Student: The target is a DUF503 family protein from Fundicoccus ignavus: MVMQMFVIAVRIELIIDEAFSLKDKRSIVKSMLVKLQQKFKLSGAEVDRLDQVNAATIGLAIVANDLRYAQSVLQKAVNFIDISYPIEIISIEWLDGVGEYD

The starting antibody Fv, with heavy (HC) and light (LC) chains each numbered sequentially, is: VH: EVQLVESGGGVVQPGGSLRLSCAASGFTFDDHAMHWVRQAPGKGLEWVSVITAELDYTYYADSVKGRFSISRDDSKNSLYLQMNSLRTEDTALYYCAKYGFLISFDNNSYTEILDVWGQGTTVTVSS VL: QSVLTQPPSASGTPGQRVTISCSGSSSNIGRYGVNWYQQLPGTAPKLLIYSNNNRPSGVPDRFSGSKSGTSASLAISGLQSEDEADYYCAAKGSIKSWVFGGGTKLTVL

Here is the predicted structure of the unmutated complex.
Amino acid sequence: MVMQMFVIAVRIELIIDEAFSLKDKRSIVKSMLVKLQQKFKLSGAEVDRLDQVNAATIGLAIVANDLRYAQSVLQKAVNFIDISYPIEIISIEWLDGVGEYD
Amino acid sequence: EVQLVESGGGVVQPGGSLRLSCAASGFTFDDHAMHWVRQAPGKGLEWVSVITAELDYTYYADSVKGRFSISRDDSKNSLYLQMNSLRTEDTALYYCAKYGFLISFDNNSYTEILDVWGQGTTVTVSS
Amino acid sequence: QSVLTQPPSASGTPGQRVTISCSGSSSNIGRYGVNWYQQLPGTAPKLLIYSNNNRPSGVPDRFSGSKSGTSASLAISGLQSEDEADYYCAAKGSIKSWVFGGGTKLTVL
Repeated sequence: MVMQMFVIAVRIELIIDEAFSLKDKRSIVKSMLVKLQQKFKLSGAEVDRLDQVNAATIGLAIVANDLRYAQSVLQKAVNFIDISYPIEIISIEWLDGVGEYD
Repeated sequence: EVQLVESGGGVVQPGGSLRLSCAASGFTFDDHAMHWVRQAPGKGLEWVSVITAELDYTYYADSVKGRFSISRDDSKNSLYLQMNSLRTEDTALYYCAKYGFLISFDNNSYTEILDVWGQGTTVTVSS
Repeated sequence: QSVLTQPPSASGTPGQRVTISCSGSSSNIGRYGVNWYQQLPGTAPKLLIYSNNNRPSGVPDRFSGSKSGTSASLAISGLQSEDEADYYCAAKGSIKSWVFGGGTKLTVL
């Protein structure tokens, strides 16, 4: 049996409804990233649109030895921000470099 | 089995109030946004309101804004709709519905749906 | 009036193919796609098609959907008497909201 290592990442484009300043937007994004890291033990950052008030691009990543488990965690993480925050997800994209290792 | 059961409907006069309830089972209620959708007799579906999980953001259709208040009690797996200042045009069958969100990892897509609906509770507003 | 536009009625005979149109805008169907619901008499709406053309488990493959720009279509091939129902298109509207078509009553002659 070959042990597998997966690095899985997703890039998410967001609209943020309840932000009226860059300070408001950054507070919402920071809250999302902190809660995602605390609840799901994944790496996360805002990776584009840093200076836009009503938009953000965030990246999430996880390392796992089971692809379906990693996908489940990312599914739950994206569901969590979608259902908890005043945001609209407009696109979700897998990043290049996700793979398996012997 | 996922189930949603509405209750609290009835007959009231214009200007009256009612509180609808929706009891949920078969899924982790805390992890889902919940919606109310209504259907006037012989008419189509109309979205009424949503409440998000965790932070309890609420949104309302313009037709009910300021008169209706959506809430949830996660300890009771229950969703509520407080309806005040009722009008005859609020006469409808009121459904609660569960929001569903899924990522398709195969093609970089995602799905948003109202995947489970209750059978509804009838509200009649008449003189 | 409903935000999405559907014909109020459609009809066909058993075995026939029937289509139901749904017209929206760039802010709903154009951006988010379309879902379809079937409502049998006296029952709650049931998800029939999601993300334009996908069928949930248990929905026969004679139901199919398509989207072109801001418009969508539901097709029912091999029409059966139990397909007699109301059909609604639905899409995301503004943030966290939904919009529906006015519904199409399908009669099986």

Tutor: Every structure and binding outcome here is a computed prediction, and none comes from measurement.

Student: Can you tell me whether HC L102->I improves or worsens binding?

Tutor: Neither; it is predicted to be neutral. This CDR-H3 leucine only grazes the target's Q75 and N79, and isoleucine grazes just Q75, so little contact is at stake. The starting design remains our reference, the best so far, on which each trial is built and judged.

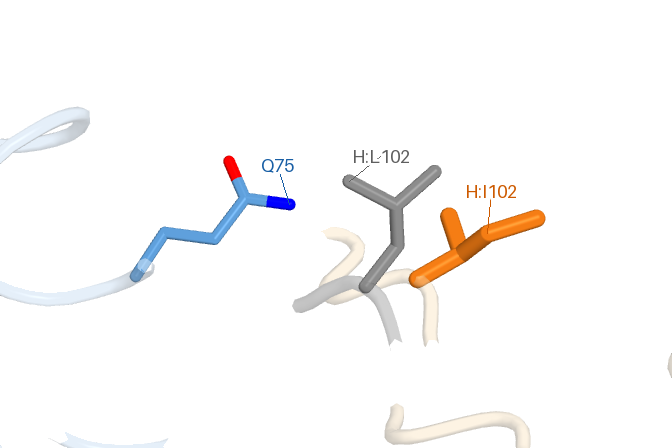
HC L102->I beside target Q75, with the old side chain gray, the new one orange and the target's residues blue. Here and below, any dashes link polar atoms that lie close in one sampled model; a bond that most other predictions lack is treated as absent in the text.

Student: Would the antibody bind better or worse after HC F101->P?

Tutor: Neither; predicted binding is similar. In CDR-H3, phenylalanine lies against target V78, N79, D82, I89 and I92, and its backbone hydrogen-bonds to N79. Proline merely touches N79, and LC Y32 also loses contact with target E88. The contacts don't explain why these losses cost so little. The reference stands.

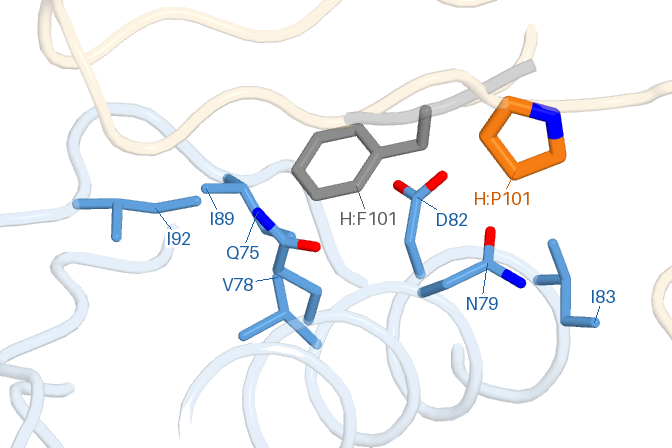
HC F101->P among target V78, N79, D82, I89 and I92.

Student: Should I expect HC E112->Y to boost binding?

Tutor: No, expect no change. Tyrosine removes a CDR-H3 negative charge near the target's acidic D82 and hydrogen-bonds to the backbone of target I89. However, HC Y110 loses its own bond to that backbone, so gain and loss may cancel. We keep the glutamate.

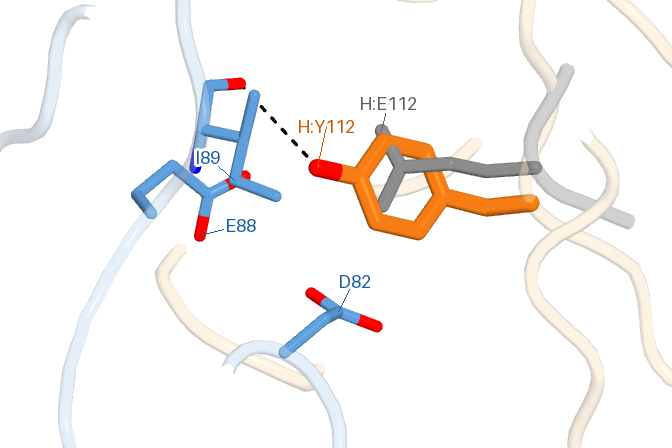
HC E112->Y near target D82, E88 and I89.

Student: Is LC K96->Q an upgrade or a downgrade for binding?

Tutor: A predicted downgrade. This CDR-L3 lysine forms a salt bridge with target D82 and hydrogen-bonds to the target backbone at D82 and I87. Neutral glutamine retains only the D82 backbone bond. A new salt bridge from LC R31 to target E88 apparently fails to compensate, and lysine stays.

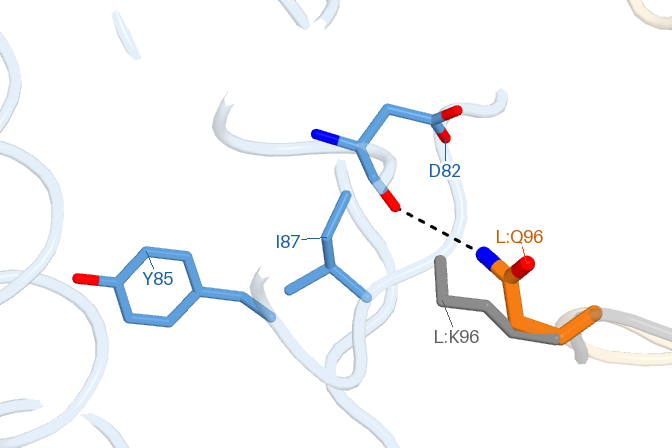
LC K96->Q with target D82, Y85 and I87.

Student: Comment on whether HC L55->I favours or disfavours binding.

Tutor: It does neither in the prediction. Both side chains rest against target Y85 from CDR-H2. They are equally large and both hydrophobic, which is probably why either suits that ring. The reference is unchanged.

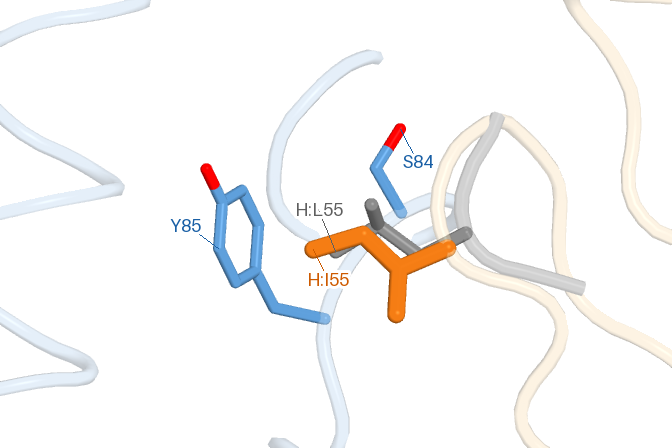
HC L55->I beside target S84 and Y85.

Student: Does HC F101->T improve or worsen binding?

Tutor: Neither; the modelled effect is neutral. Threonine gives up the ring's broad contacts and hydrogen-bonds to target N79. HC I103 loses touch with target V78 and I92, while HC Y110 trades its bond to the target's I89 backbone for contact with V78 and D82, including a hydrogen bond to D82. That tyrosine may partly cover for the missing ring. We retain phenylalanine.

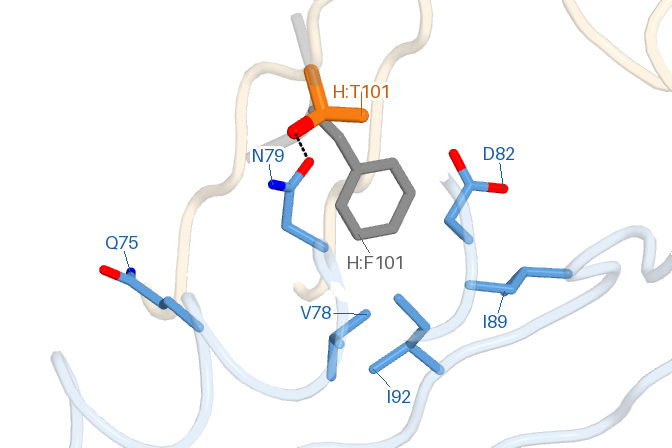
HC F101->T among target V78, N79, D82, I89 and I92.

Student: Would binding be better or worse after HC L102->S?

Tutor: Better, by the prediction. Leucine brushes target Q75 and N79, and serine brushes only Q75, so the contacts don't explain the gain. Since isoleucine makes no difference, perhaps a small polar residue suits this little-engaged loop position better than a hydrophobic one. HC S102 enters the reference.

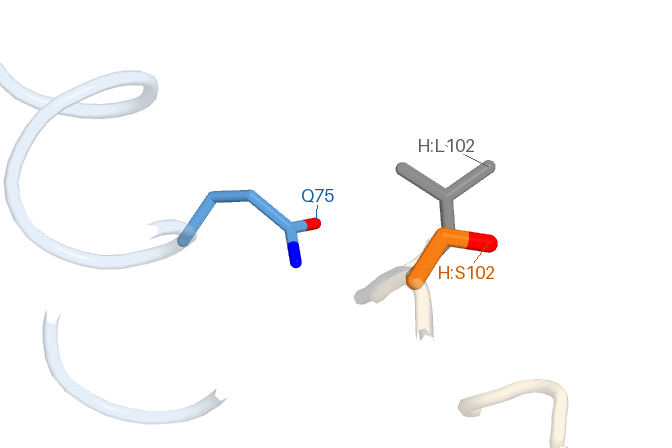
HC L102->S beside target Q75.

Student: Should I expect a boost from HC F105->I?

Tutor: No, expect similar binding. This CDR-H3 phenylalanine meets Q71 and Q75 on a target helix and W94 on a strand. Isoleucine holds the helix contacts but loses W94. Elsewhere, HC N108 gains contact with target I92 and HC Y110 with target I90, while LC K96 loses a hydrogen bond to the target's Y85 backbone. These shifts may balance, and the change is not kept.

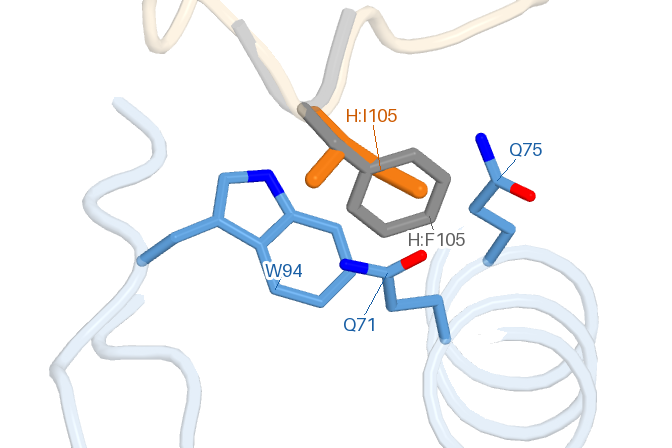
HC F105->I with target Q71, Q75 and W94.

Student: Is the HC F101->R variant an upgrade or a downgrade?

Tutor: A large predicted downgrade. Arginine gains a salt bridge with target D82 and still touches N79, but loses the hydrophobic V78 and I89. Proline and threonine lose those too without harm, so lost packing alone is an unlikely cause. More plausibly, a long charged side chain fits poorly beside this nonpolar patch, especially as LC K96 already pairs with target D82. The reference holds.

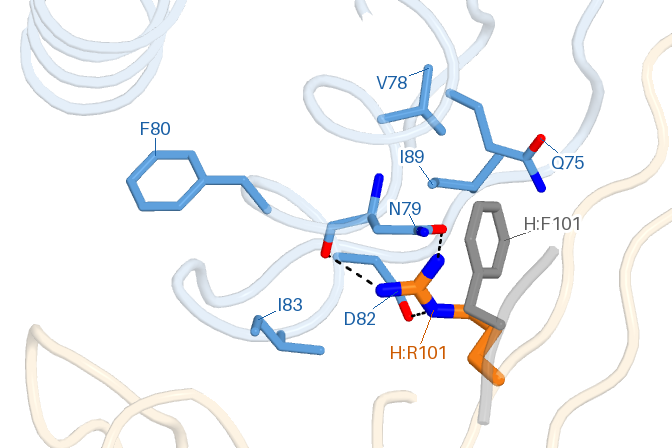
HC F101->R among target V78, N79, D82 and I89.

Student: Does HC Y57->E favour or disfavour binding?

Tutor: It strongly disfavours predicted binding. From CDR-H2, tyrosine lies against the target's loop residues E18, Y85 and P86, whereas glutamate reaches only P86. The salt bridge from HC E54 to target K35 also disappears, amid other shifts in packing. Losing the ring while placing an acid near target E18 probably accounts for the decline. Tyrosine stays.

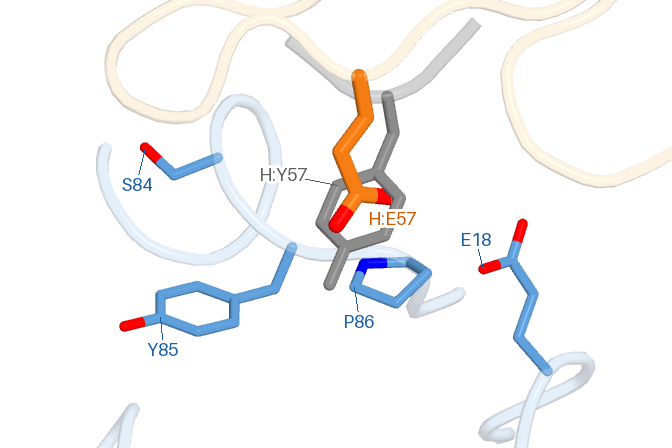
HC Y57->E near target E18, S84, Y85 and P86.

Student: Can you tell me whether HC F105->V improves or worsens binding?

Tutor: It improves predicted binding. Valine keeps target Q71 and Q75 and lets go of W94, while HC N108 gains contact with target I92 and LC I95 with target I15. A smaller side chain may let the loops settle better. Isoleucine touches the same glutamines without benefit, though, so any size preference is a fine one. HC V105 joins HC S102 in the reference.

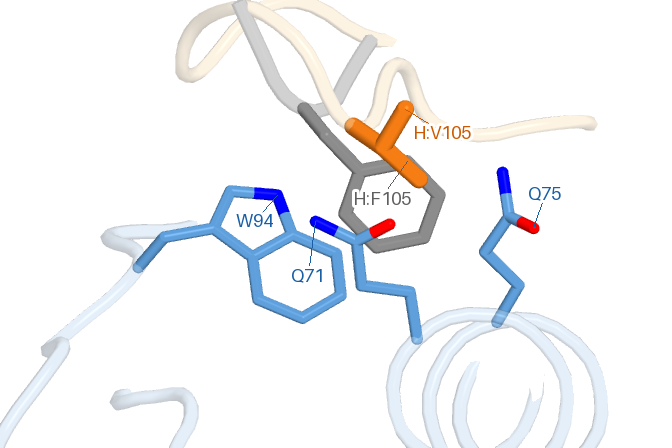
HC F105->V with target Q71, Q75 and W94.

Student: Would the antibody bind better or worse after LC K96->E?

Tutor: Far worse, the prediction suggests. Lysine provides the salt bridge to target D82 and hydrogen bonds involving D82, I87 and E88. With glutamate, the antibody cannot be placed reliably, so there are no new contacts to read. Repulsion from the target's D82 and E88 is a likely cause, given that removing the positive charge hurts and reversing it hurts more. We keep lysine.

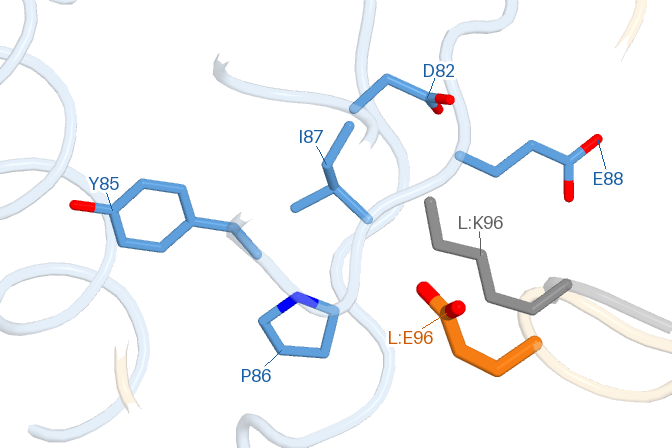
LC K96->E with target D82, Y85, P86, I87 and E88.

Student: Should I expect HC V105->Y to boost binding?

Tutor: No, expect a decline. Tyrosine keeps target Q71 and Q75 and regains W94, yet touching more of the target brings no advantage. Both aromatic residues trail valine here, which suggests that bulk is unwelcome. Valine remains in the reference.

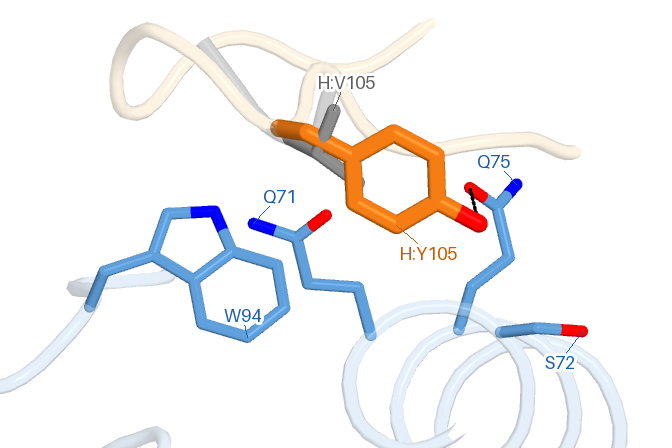
HC V105->Y near target Q71, S72, Q75 and W94.

Student: For binding, is HC Y57->L an upgrade or a downgrade?

Tutor: A steep downgrade, as modelled. Leucine retains target Y85 and P86 but loses E18. Other contacts shift too, with HC Y110 taking over target V78 and D82 from HC F101. Since uncharged leucine fares badly, as glutamate does, this position seems to need tyrosine's broad, flat side chain, and hydrophobicity alone is not enough. The reference stands.

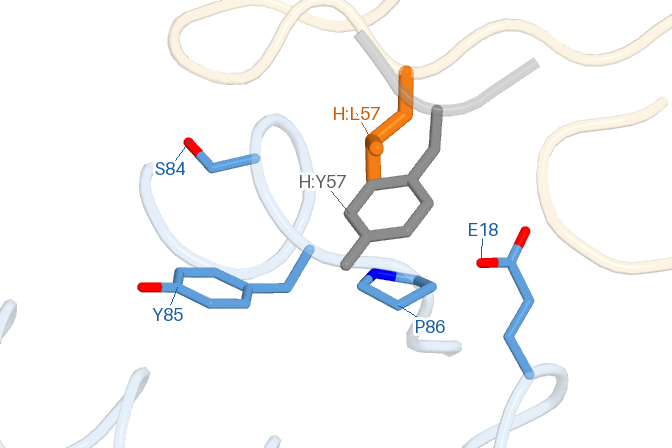
HC Y57->L near target E18, S84, Y85 and P86.

Student: Comment on whether HC Y59->W favours or disfavours binding.

Tutor: It is predicted to favour binding. This CDR-H2 tyrosine leans on target P86. Tryptophan preserves that contact and adds a hydrogen bond to target D17, plausibly helping because its ring can cover proline while its NH donates to an acid. Further off, HC T52 gains contact with target I83 and HC N107 a backbone hydrogen bond to target W94, while LC I95 loses target I15. HC W59 is carried forward.

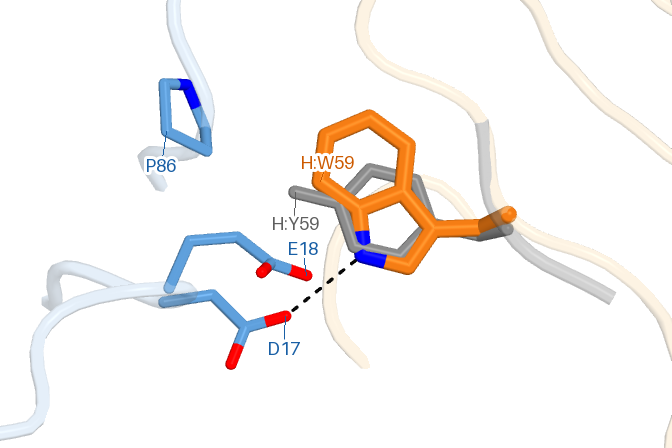
HC Y59->W beside target D17, E18 and P86.

Student: Does HC T52->L improve or worsen binding?

Tutor: Neither; the computed result is about the same. In CDR-H2, threonine touches target I83 and S84, while leucine touches I83 and Y85. That looks like an even exchange at the end of the helix, and threonine stays.

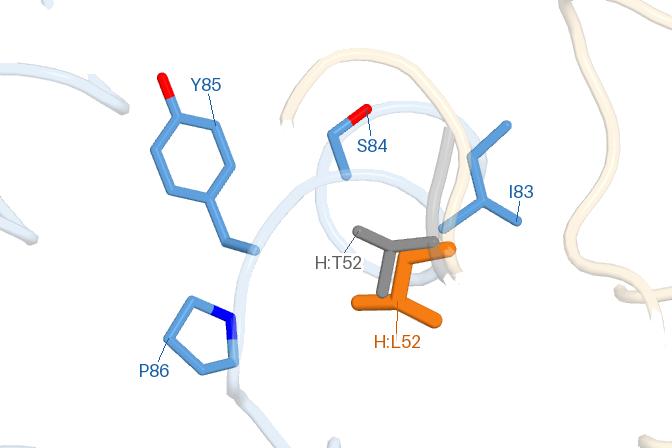
HC T52->L with target I83, S84, Y85 and P86.

Student: Would binding be better or worse after HC I103->V?

Tutor: Neither; it is expected to be similar. The shorter CDR-H3 side chain no longer rests against target Q75 and W94, but still meets V78 and I92, and the backbone hydrogen bond to Q75 survives. HC Y110 also gains a bond to the target's I90 backbone. The retained hydrophobic contact may be sufficient. The reference keeps isoleucine.

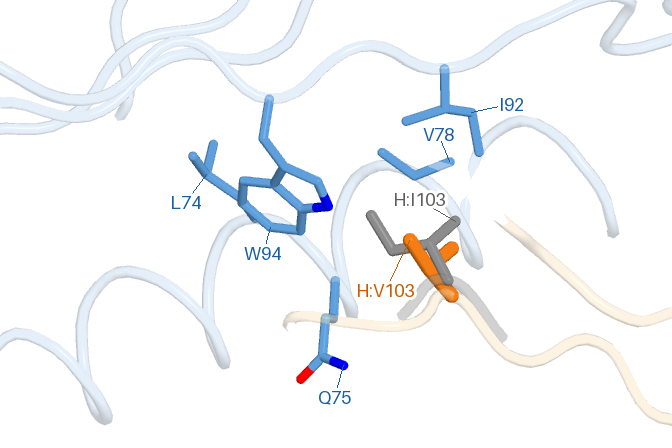
HC I103->V among target L74, Q75, V78, I92 and W94.

Student: Which design is best overall?

Tutor: The one combining HC L102->S, HC F105->V and HC Y59->W. It is predicted to bind far better than the start, and its interface is modelled with confidence. Its sequence is: VH: EVQLVESGGGVVQPGGSLRLSCAASGFTFDDHAMHWVRQAPGKGLEWVSVITAELDYTWYADSVKGRFSISRDDSKNSLYLQMNSLRTEDTALYYCAKYGFSISVDNNSYTEILDVWGQGTTVTVSS VL: QSVLTQPPSASGTPGQRVTISCSGSSSNIGRYGVNWYQQLPGTAPKLLIYSNNNRPSGVPDRFSGSKSGTSASLAISGLQSEDEADYYCAAKGSIKSWVFGGGTKLTVL

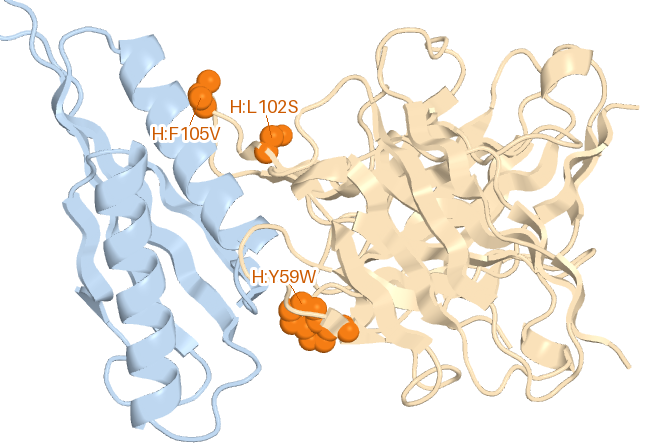
The whole final complex, with the target pale blue, the antibody pale orange and the side chains that differ from the start as orange spheres.

Student: What does this target want from a binder?

Tutor: The predictions favour a positive charge at LC 96, where lysine pairs with target D82 and bonds to nearby backbone. They also favour aromatic rings around target P86: tyrosine at HC 57, and tryptophan at HC 59, which reaches target D17 as well.

In CDR-H3, they prefer small, polar serine at HC 102 and compact valine at HC 105, against target Q71 and Q75. Either isoleucine or valine at HC 103 covers target V78 and I92. HC 101 tolerates proline or threonine despite phenylalanine's broad contacts, and HC 52, 55 and 112 each accept the alternative tried.

The things to avoid, on these predictions, are neutralising or reversing the charge at LC 96, replacing the HC 57 ring with an acidic or aliphatic side chain, putting arginine at HC 101, and restoring aromatic bulk at HC 105.